# Mutating a nanobody against a PAS domain-containing protein

The target was a PAS domain-containing protein from *Denitrobaculum tricleocarpae*, possibly just one domain of it. The site comprised helices and adjoining loops, with a mix of aromatic, polar and charged side chains.

Target sequence: MSDSASWDLADQIAKENFSQLNQLHIDNGVSPPKVVWQPRGRDLQHEQLQFLLAYWKNLSDGDGRVAADEIDPLNMWPALGFVILVDVVEGGEDFRVRVYGSAIAQSVDVDVTGKLISETPWQGVVMDFFYAVYRAVLIRPEPLYTEHEPPADVGVKLWHRLMLPLGGADGKICRVLVGNVPGEWRKPVKDGED

Starting nanobody: QVQLVESGGGSVQAGGSLRLSCAASGSLSDFGILGWFRQAPGKEREGVAALFTSNGFTYYADSVKGRFTVSLDNAKNTVYLQMNSLKPEDTALYYCAAMLPRGLRSGSGGRWDYWGQGTQVTVSA

Structure prediction before any mutation:
């Protein structure tokens, strides 16, 4: 989709209007994502995500903001393998993967550390989804929880993803701390043989 | 500067129990997160357990889940690690650590601000 359409979709997501996001997925034969602003602990089935949310909140100021220099995901041992650290590039024109957790890389059989999202091998509606939700977090700098279906060649059927905004010195979001855990696996094709 | 001092380490046979204590020179309620780490010889330090003081949330490494329990006694200003069903793989130097919340931190983000010197746990087969 165009950058203008992507930013319009991000604005709708920030306003909790998911109808166009859902229709985009349906039109591409993919199940619509779940999107939850300001998730609570009970909204997070995985204790790794519960840890990340609690960790982020521990470092938040009175305005609910966390500065990027308060976070070092390499010292967040309990969730390290499921963490993605993403730099905002040129105000959200693109995003760079700074850290890509080893458990995630193993699950998708590729390590995208150092790559821009535009340089990853993923295509189609999942890319439109990624740009729209990252841009939505720039518009509305609050915790965002999503559940989405990756491309069919990934062993994970449903990702459970927590996105936590991190501010720079100017108060703008410069980085996103992401927890990304498999919520559901695709069933292997059994040799149904017998 | 806060000081953390671990105690309660020792030698035990597999299947046994030990309780580690960590005393602090400052109030533990001033920290946001309290943690236990361990380091076996020739290995990197790894996290074992964490406790969030604001809401009591606890988190455990998969290798110790169900066997270890972290707790905080505010009256004694002490954090504990109860270790049950110990295995030889649990042999390590165990460290207590604490992380301040943002409003009380003096600088470096993302790091555990204070560490104890460690107490040895040895589990024989």
């Amino acid at each position: 989709m165009s950058d203008s359409a992507s930013w319009d979709l991000a604005d709708q997501i920030a306003k909790e209007n998911f109808s166009q996001l859902n229709q985009l997925h349906i039109d591409n034969g993919v199940s619509p994502p779940k999107v939850v602003w300001q998730p609570r602990g009970r909204d997070l089935q995985h204790e790794q995500l519960q840890f990340l949310l609690a960790y982020w909140k521990n470092l938040s100021d009175g305005d609910g903001r966390v500065a990027a220099d308060e976070i070092d995901p390499l010292n967040m041992w309990p969730a390290l393998g499921f963490v993605i650290l993403v730099d905002v590039v040129e105000g959200g024109e693109d995003f760079r993967v700074r850290v890509y957790g080893s458990a995630i890389a193993q699950s998708v059989d590729v390590d995208v550390t150092g790559k821009l999202i535009s340089e990853t091998p993923w295509q189609g509606v999942v890319m439109d989804f990624f740009y729209a939700v990252y841009r939505a977090v720039l518009i509305r700098p609050e915790p965002l929880y999503t559940e989405h279906e990756p491309p069919a060649d990934v062993g994970v059927k449903l990702w459970h993803r927590l996105m936590l905004p991190l501010g720079g010195a100017d108060g703008k979001i410069c980085r996103v701390l992401v927890g990304n855990v498999p919520g559901e696996w695709r069933k292997p094709v059994k040799d149904g043989e017998d | 500067q806060v000081q953390l001092v671990e105690s309660g380490g020792g030698s035990v046979q597999a299947g046994g129990s030990l309780r580690l204590s960590c005393a602090a020179s400052g109030s533990l309620s001033d920290f946001g997160i309290l943690g236990w780490f361990r380091q076996a010889p020739g290995k990197e330090r790894e996290g074992v357990a964490a406790l969030f003081t604001s809401n009591g949330f606890t988190y455990y490494a998969d290798s110790v889940k169900g066997r270890f329990t972290v707790s905080l006694d505010n009256a004694k200003n002490t954090v504990y690690l109860q270790m049950n069903s110990l295995k030889p793989e649990d042999t390590a130097l165990y460290y207590c650590a604490a992380m301040l919340p943002r409003g009380l931190r003096s600088g470096s983000g993302g790091r555990w601000d204070y560490w104890g010197q460690g107490t040895q746990v040895t589990v024989s087969a």

All structures and effects reported here were computed, not measured. Numbering runs sequentially along each chain and follows no antibody scheme. Each trial was built on the running best and compared with it.

## Trial 1: F52S

For the F52S variant, predicted affinity rose. In CDR2, Phe52 had rested against target Phe51, Ala54 and Tyr55, whereas serine only grazed Ala54. The binder's Ile33 gained target Phe51, its Phe57 traded Phe51 for Gly41, and its Tyr59 traded Trp77 for Gln50. Removing the ring may have let these neighbours settle more comfortably. F52S was kept.

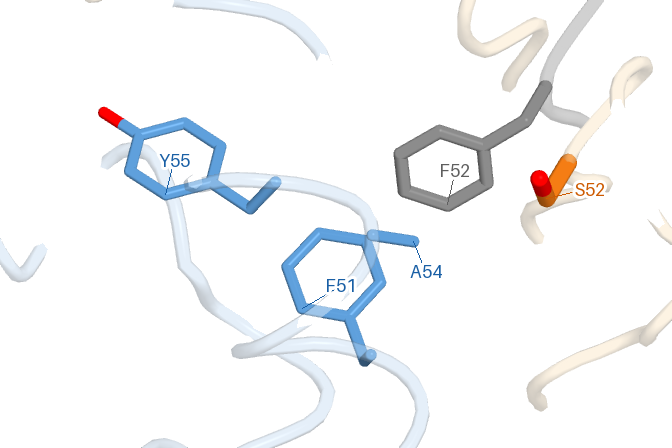
F52S beside target Phe51, Ala54 and Tyr55, with the old side chain gray, the new one orange and target residues blue. Each close-up shows one of several predicted models, with close polar atoms joined by dashes; the discussion ignores those that don't recur across predictions.

## Trial 2: R111L

With R111L present, the binder's modelled hold loosened. Arginine and leucine at this CDR3 position both just brushed target Asn75, so the contacts did not explain the loss. The mutation was dropped.

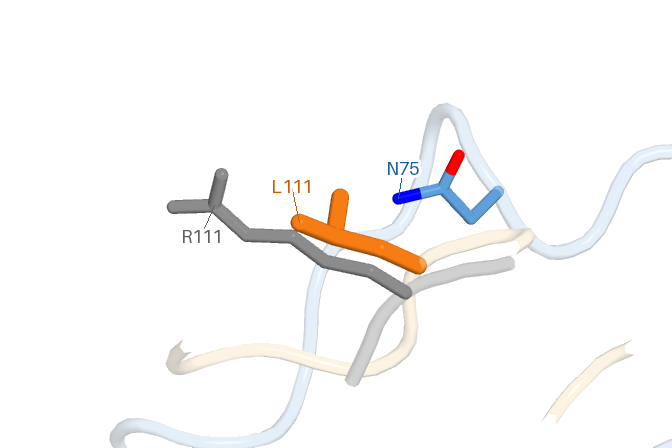
R111L beside target Asn75.

## Trial 3: Y59N+P101R+R111Y

In silico, Y59N+P101R+R111Y lowered affinity sharply, and the binder could not be placed reliably. Its CDR2 Tyr59 had lain across target Glu47, Gln50, Phe51 and Pro78, while Pro101 and Arg111 in CDR3 had skimmed target Asn58 and Asn75, respectively. Losing the broad tyrosine surface was a plausible cause, but no mutation was isolated. All were discarded.

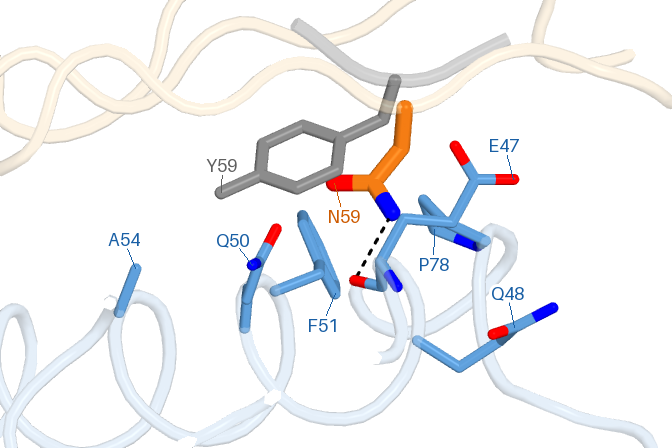
Y59N with target Glu47, Gln48, Gln50, Phe51, Ala54 and Pro78.

## Trial 4: M99Q

According to the prediction, M99Q made the binder much worse at holding the target. Met99 in CDR3 had leaned on target Tyr55, and the variant gave no dependable complex. A polar amide probably suited the aromatic ring less well than methionine's hydrophobic chain. Met99 stayed.

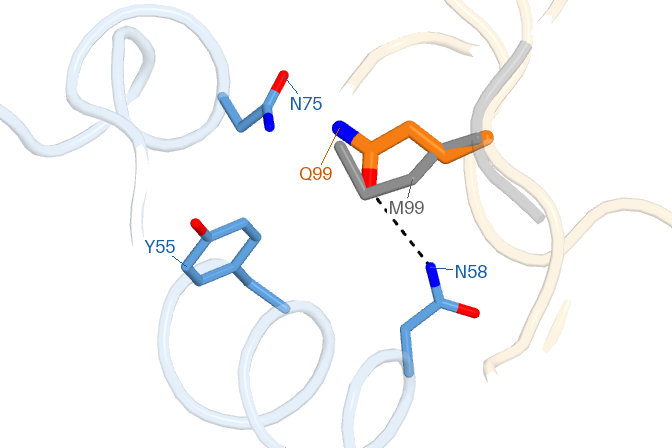
M99Q with target Tyr55, Asn58 and Asn75.

## Trial 5: G110D

Once G110D was in the sequence, expected affinity was far lower. The backbone of CDR3 Gly110 had hydrogen-bonded to target Tyr55, Asn75 and the Glu70 backbone. The variant's placement was uncertain, but aspartate may have crowded this close approach and brought negative charge near Glu70. Glycine was retained.

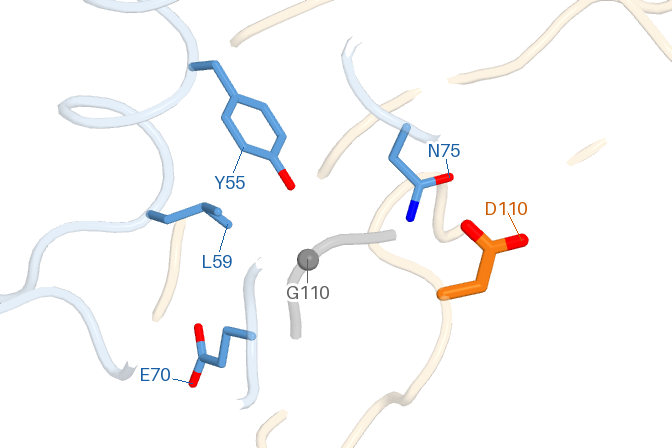
G110D laid onto the earlier design's pose, with target Tyr55, Leu59, Glu70 and Asn75.

## Trial 6: G32S

For the G32S variant, computed affinity fell steeply, and no trustworthy binding arrangement emerged. Gly32 in CDR1 had made only glancing contact with target Asn58, too little to explain the result. The loop may have needed a backbone shape that glycine adopts more easily. G32S was dropped.

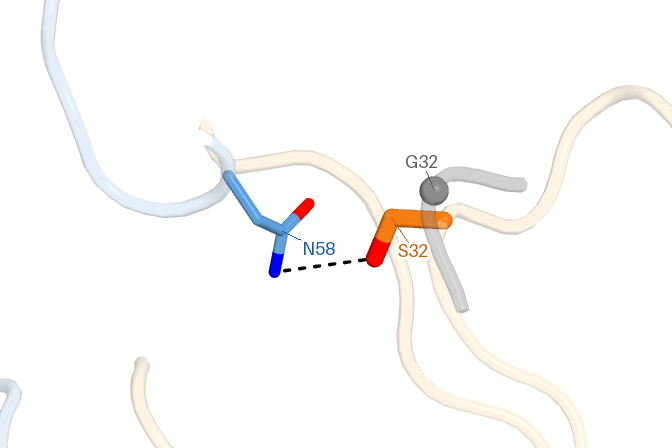
G32S beside target Asn58.

## Trial 7: N55D

With N55D present, the predicted hold tightened. The binder's Asn55, in CDR2, had had no persistent partner. Aspartate lightly touched target Ala54, and the binder's Phe57 gained target Arg42. No salt bridge appeared for the new charge, so a small repositioning of the loop may have been responsible. N55D was carried forward.

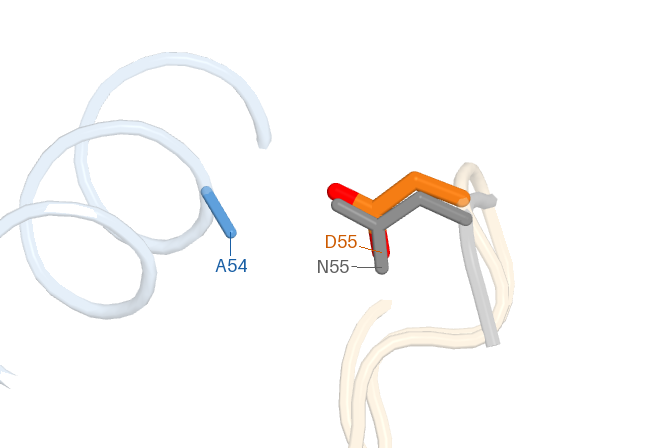
N55D beside target Ala54.

## Trial 8: M99Q

In silico, M99Q on the updated running best lowered affinity greatly. Met99 had by then been touching both Tyr55 and Asn75 of the target, and glutamine kept only Tyr55. As in trial 4, a similarly sized polar side chain seemed a poor substitute for a hydrophobic one. Met99 remained.

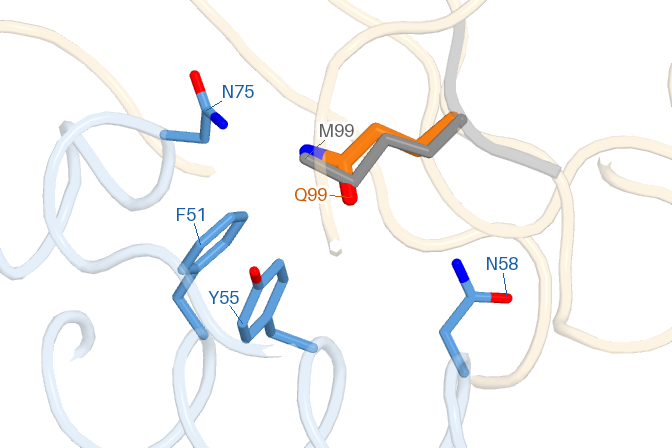
M99Q with target Phe51, Tyr55, Asn58 and Asn75.

## Trial 9: F57E

According to the prediction, F57E left the binder far less able to hold the target. The CDR2 ring had covered target Gly41, Arg42 and Gln50, but glutamate found no lasting partner, even in Arg42. The binder's Tyr59 also lost target Glu47 and Pro78, although its Ile33 gained Asn58. This patch appeared to favor a flat, nonpolar surface over an opposite charge. F57E was rejected.

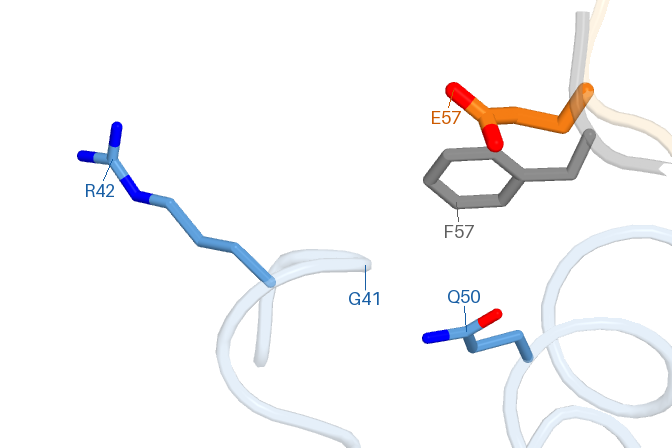
F57E with target Gly41, Arg42 and Gln50.

## Trial 10: L28I+T53I

Once L28I+T53I was in the sequence, predicted affinity was higher. Neither position, in CDR1 and CDR2 respectively, touched the target consistently before or after. Elsewhere, the binder's Ala50 lost target Trp77, its Phe57 lost Gln50 and its Arg102 lost Ser60. The contacts therefore did not explain the gain, which may have come from loop shape. Both mutations were kept.

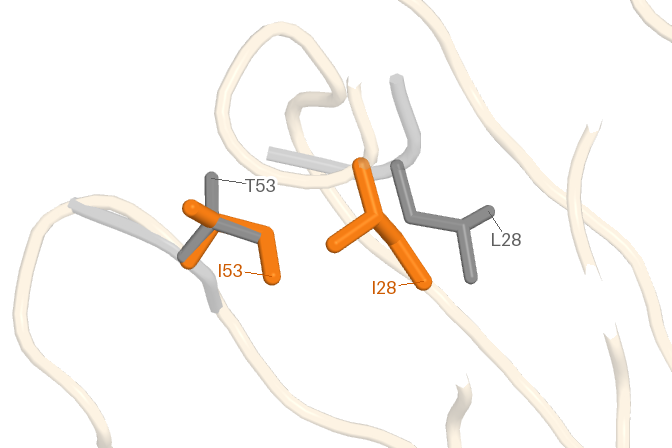
L28I+T53I, with no target residue close enough to be drawn.

## Trial 11: S52P+P101A+R102K

For the S52P+P101A+R102K variant, modelled affinity rose. Where serine had grazed target Ala54, Pro52 sat against both Ala54 and Phe51, suggesting a good fit for a compact nonpolar ring. Ala101, like proline before it, just brushed target Asn58.

In CDR3, Lys102 preserved arginine's backbone hydrogen bond with target Asn58, its salt bridge with Glu70 and its contact with Leu59 and Asp61. It added Ser60 but gave up the salt bridge to Asp61. The binder's Ile33, Ala50 and Asp55 also settled against target Asn58, Trp77 and Ala54, respectively. No single mutation could be credited, and all were carried forward.

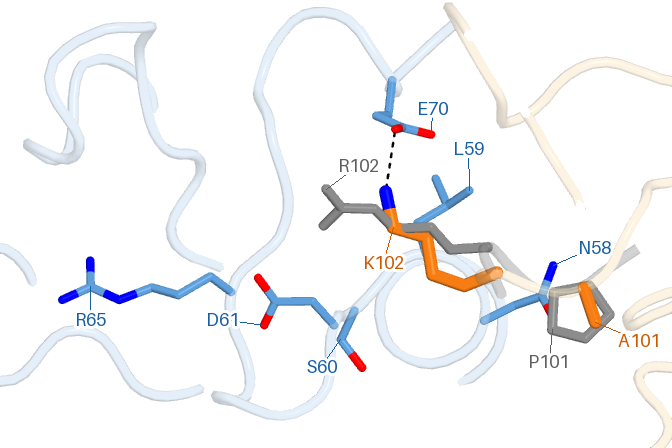
R102K and P101A with target Asn58, Leu59, Ser60, Asp61, Arg65 and Glu70.

## Trial 12: F57P+A101P+R111N

With F57P+A101P+R111N present, the computed hold loosened greatly. Pro57 gave up the phenylalanine's contacts with target Gly41 and Arg42 and only skimmed Gln50, while position 101 still grazed Asn58. Arg111 had lain along target Asp72 and Asn75, and asparagine instead hydrogen-bonded to Asn75. The binder's Pro52 lost target Phe51, its Asp55 lost Ala54, and its Trp112 lost a backbone hydrogen bond to Asn75. Removing Phe57 may have mattered, as in trial 9, but the effects were inseparable. The set was discarded.

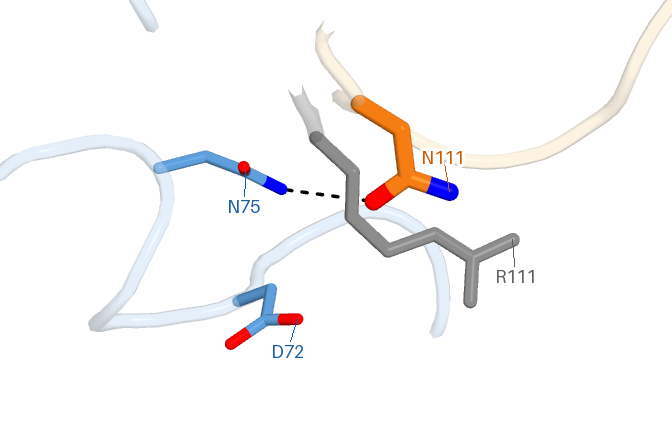
R111N with target Asp72 and Asn75.

## Trial 13: P52H

In silico, P52H cut affinity severely. Histidine kept proline's contact with target Ala54 but lost Phe51. The binder's Ile33 and Asp55 parted from target Asn58 and Ala54, and its Trp112 lost the backbone hydrogen bond to Asn75. Together with trial 1, this suggested that bulky aromatic rings fitted poorly here. Pro52 stayed.

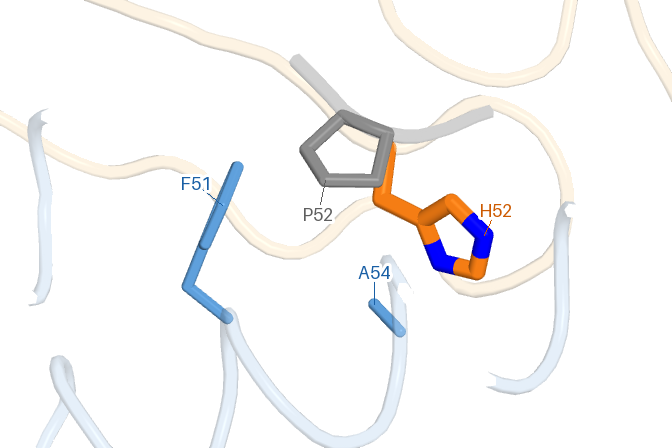
P52H with target Phe51 and Ala54.

## Trial 14: G110H+R111Q

According to the prediction, G110H+R111Q made the binder much poorer at holding the target. His110 touched target Glu70 and hydrogen-bonded to Asn75 and the Asp69 backbone, but glycine's bond to Tyr55 disappeared. Gln111 only grazed target Asp72 and Asn75, and the binder's Trp112 lost its hydrogen bonds with Asn75. A side chain at 110 may have displaced the loop, though R111Q could also have contributed. Neither was kept.

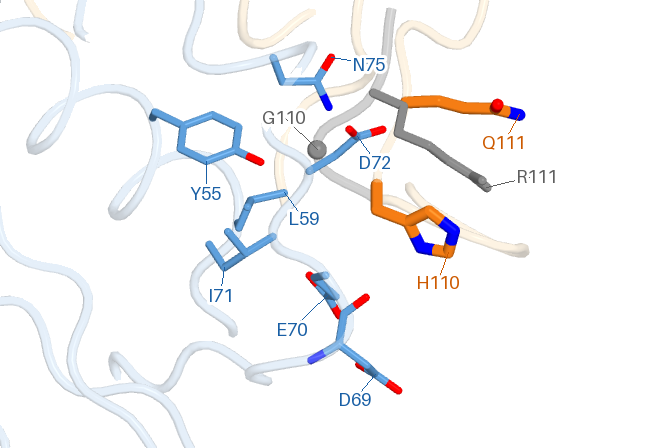
G110H+R111Q with target Tyr55, Leu59, Asp69, Glu70, Ile71, Asp72 and Asn75.

## Trial 15: A50R+G109V

Once A50R+G109V was in the sequence, expected affinity was much lower, and the complex could not be modelled with confidence. Ala50 in CDR2 had sat against target Trp77, and Gly109 in CDR3 had skimmed Leu59 and Glu70. Either larger side chain might have crowded the interface. Both were dropped.

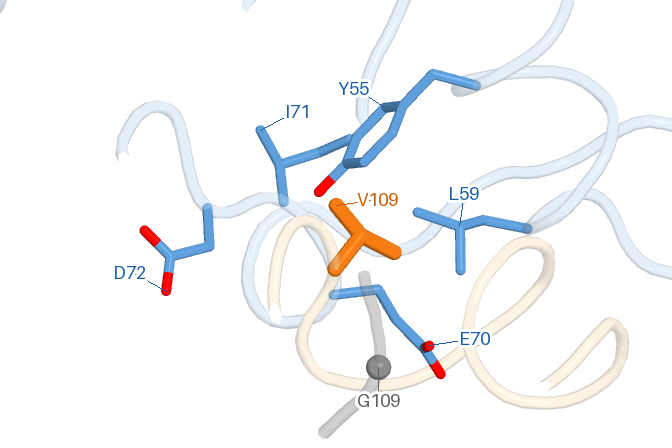
G109V laid onto the earlier design's pose, with target Tyr55, Leu59, Glu70, Ile71 and Asp72.

## Trial 16: W112Y

For the W112Y variant, predicted affinity fell. Trp112 in CDR3 had both rested against and hydrogen-bonded with target Asn75, whereas tyrosine kept the contact without the bonds. Framework Phe37 gained target Leu74, but the binder's Ile33 lost Phe51 and its Phe57 lost Gly41 and Arg42. The indole may have helped to seat the whole binder. Trp112 was retained.

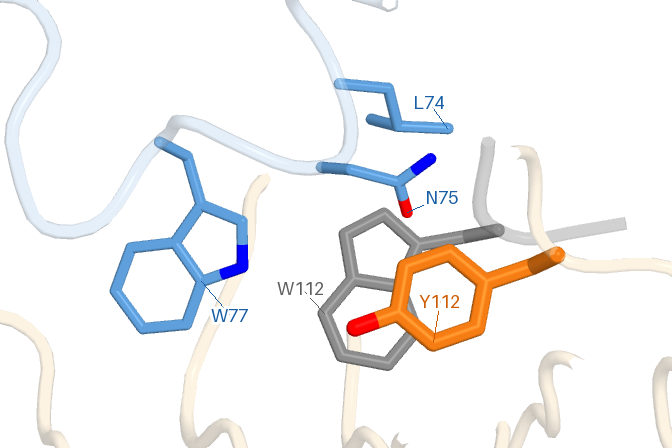
W112Y with target Leu74, Asn75 and Trp77.

## The best design

The design from trial 11 was the best overall, carrying L28I+F52P+T53I+N55D+P101A+R102K relative to the start. Its predicted binding was far better than the starting nanobody's, and its interface was modelled with confidence.

Final sequence: QVQLVESGGGSVQAGGSLRLSCAASGSISDFGILGWFRQAPGKEREGVAALPISDGFTYYADSVKGRFTVSLDNAKNTVYLQMNSLKPEDTALYYCAAMLAKGLRSGSGGRWDYWGQGTQVTVSA

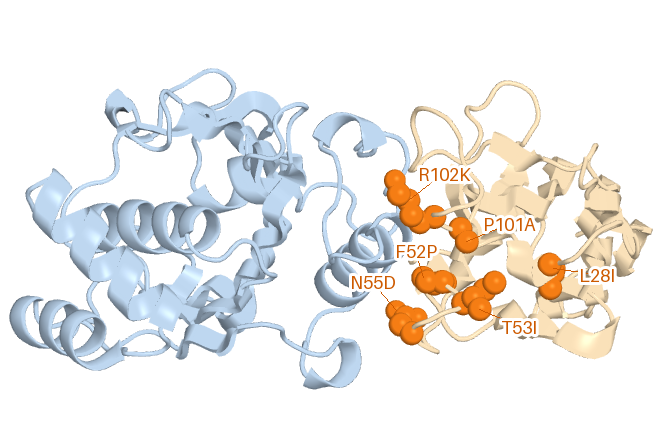
The whole final complex, with the target pale blue, the binder pale orange and side chains that differ from the start as orange spheres.

## What this target wants from a binder

The predictions favored hydrophobic cover for the target's helical face, with binder Ile33 and Met99 against Tyr55 and a small residue at binder position 52, proline or serine, near Ala54. Aromatic rings belonged farther along CDR2, with Phe57 over target Gly41 and Arg42, and Tyr59 across Glu47, Gln50, Phe51 and Pro78. The binder's Phe37 and Ala50 met target Trp77, and aspartate was preferred to asparagine at binder position 55.

In CDR3, the favored designs had a positive side chain at 102 paired with target Glu70, glycine at 110 bonding through its backbone to Tyr55, and Arg111 and Trp112 at Asn75. Framework Lys65 formed a salt bridge with target Glu47, though its contribution was untested.

The predictions argued against bulky rings at binder position 52, glutamate at 57, glutamine at 99, and side chains in place of Gly32 or Gly110. Less strongly, they disfavored leucine at 111 and tyrosine at 112. Replacements of Ala50, Tyr59 and Gly109 fared badly only in combinations, so their individual costs remained uncertain.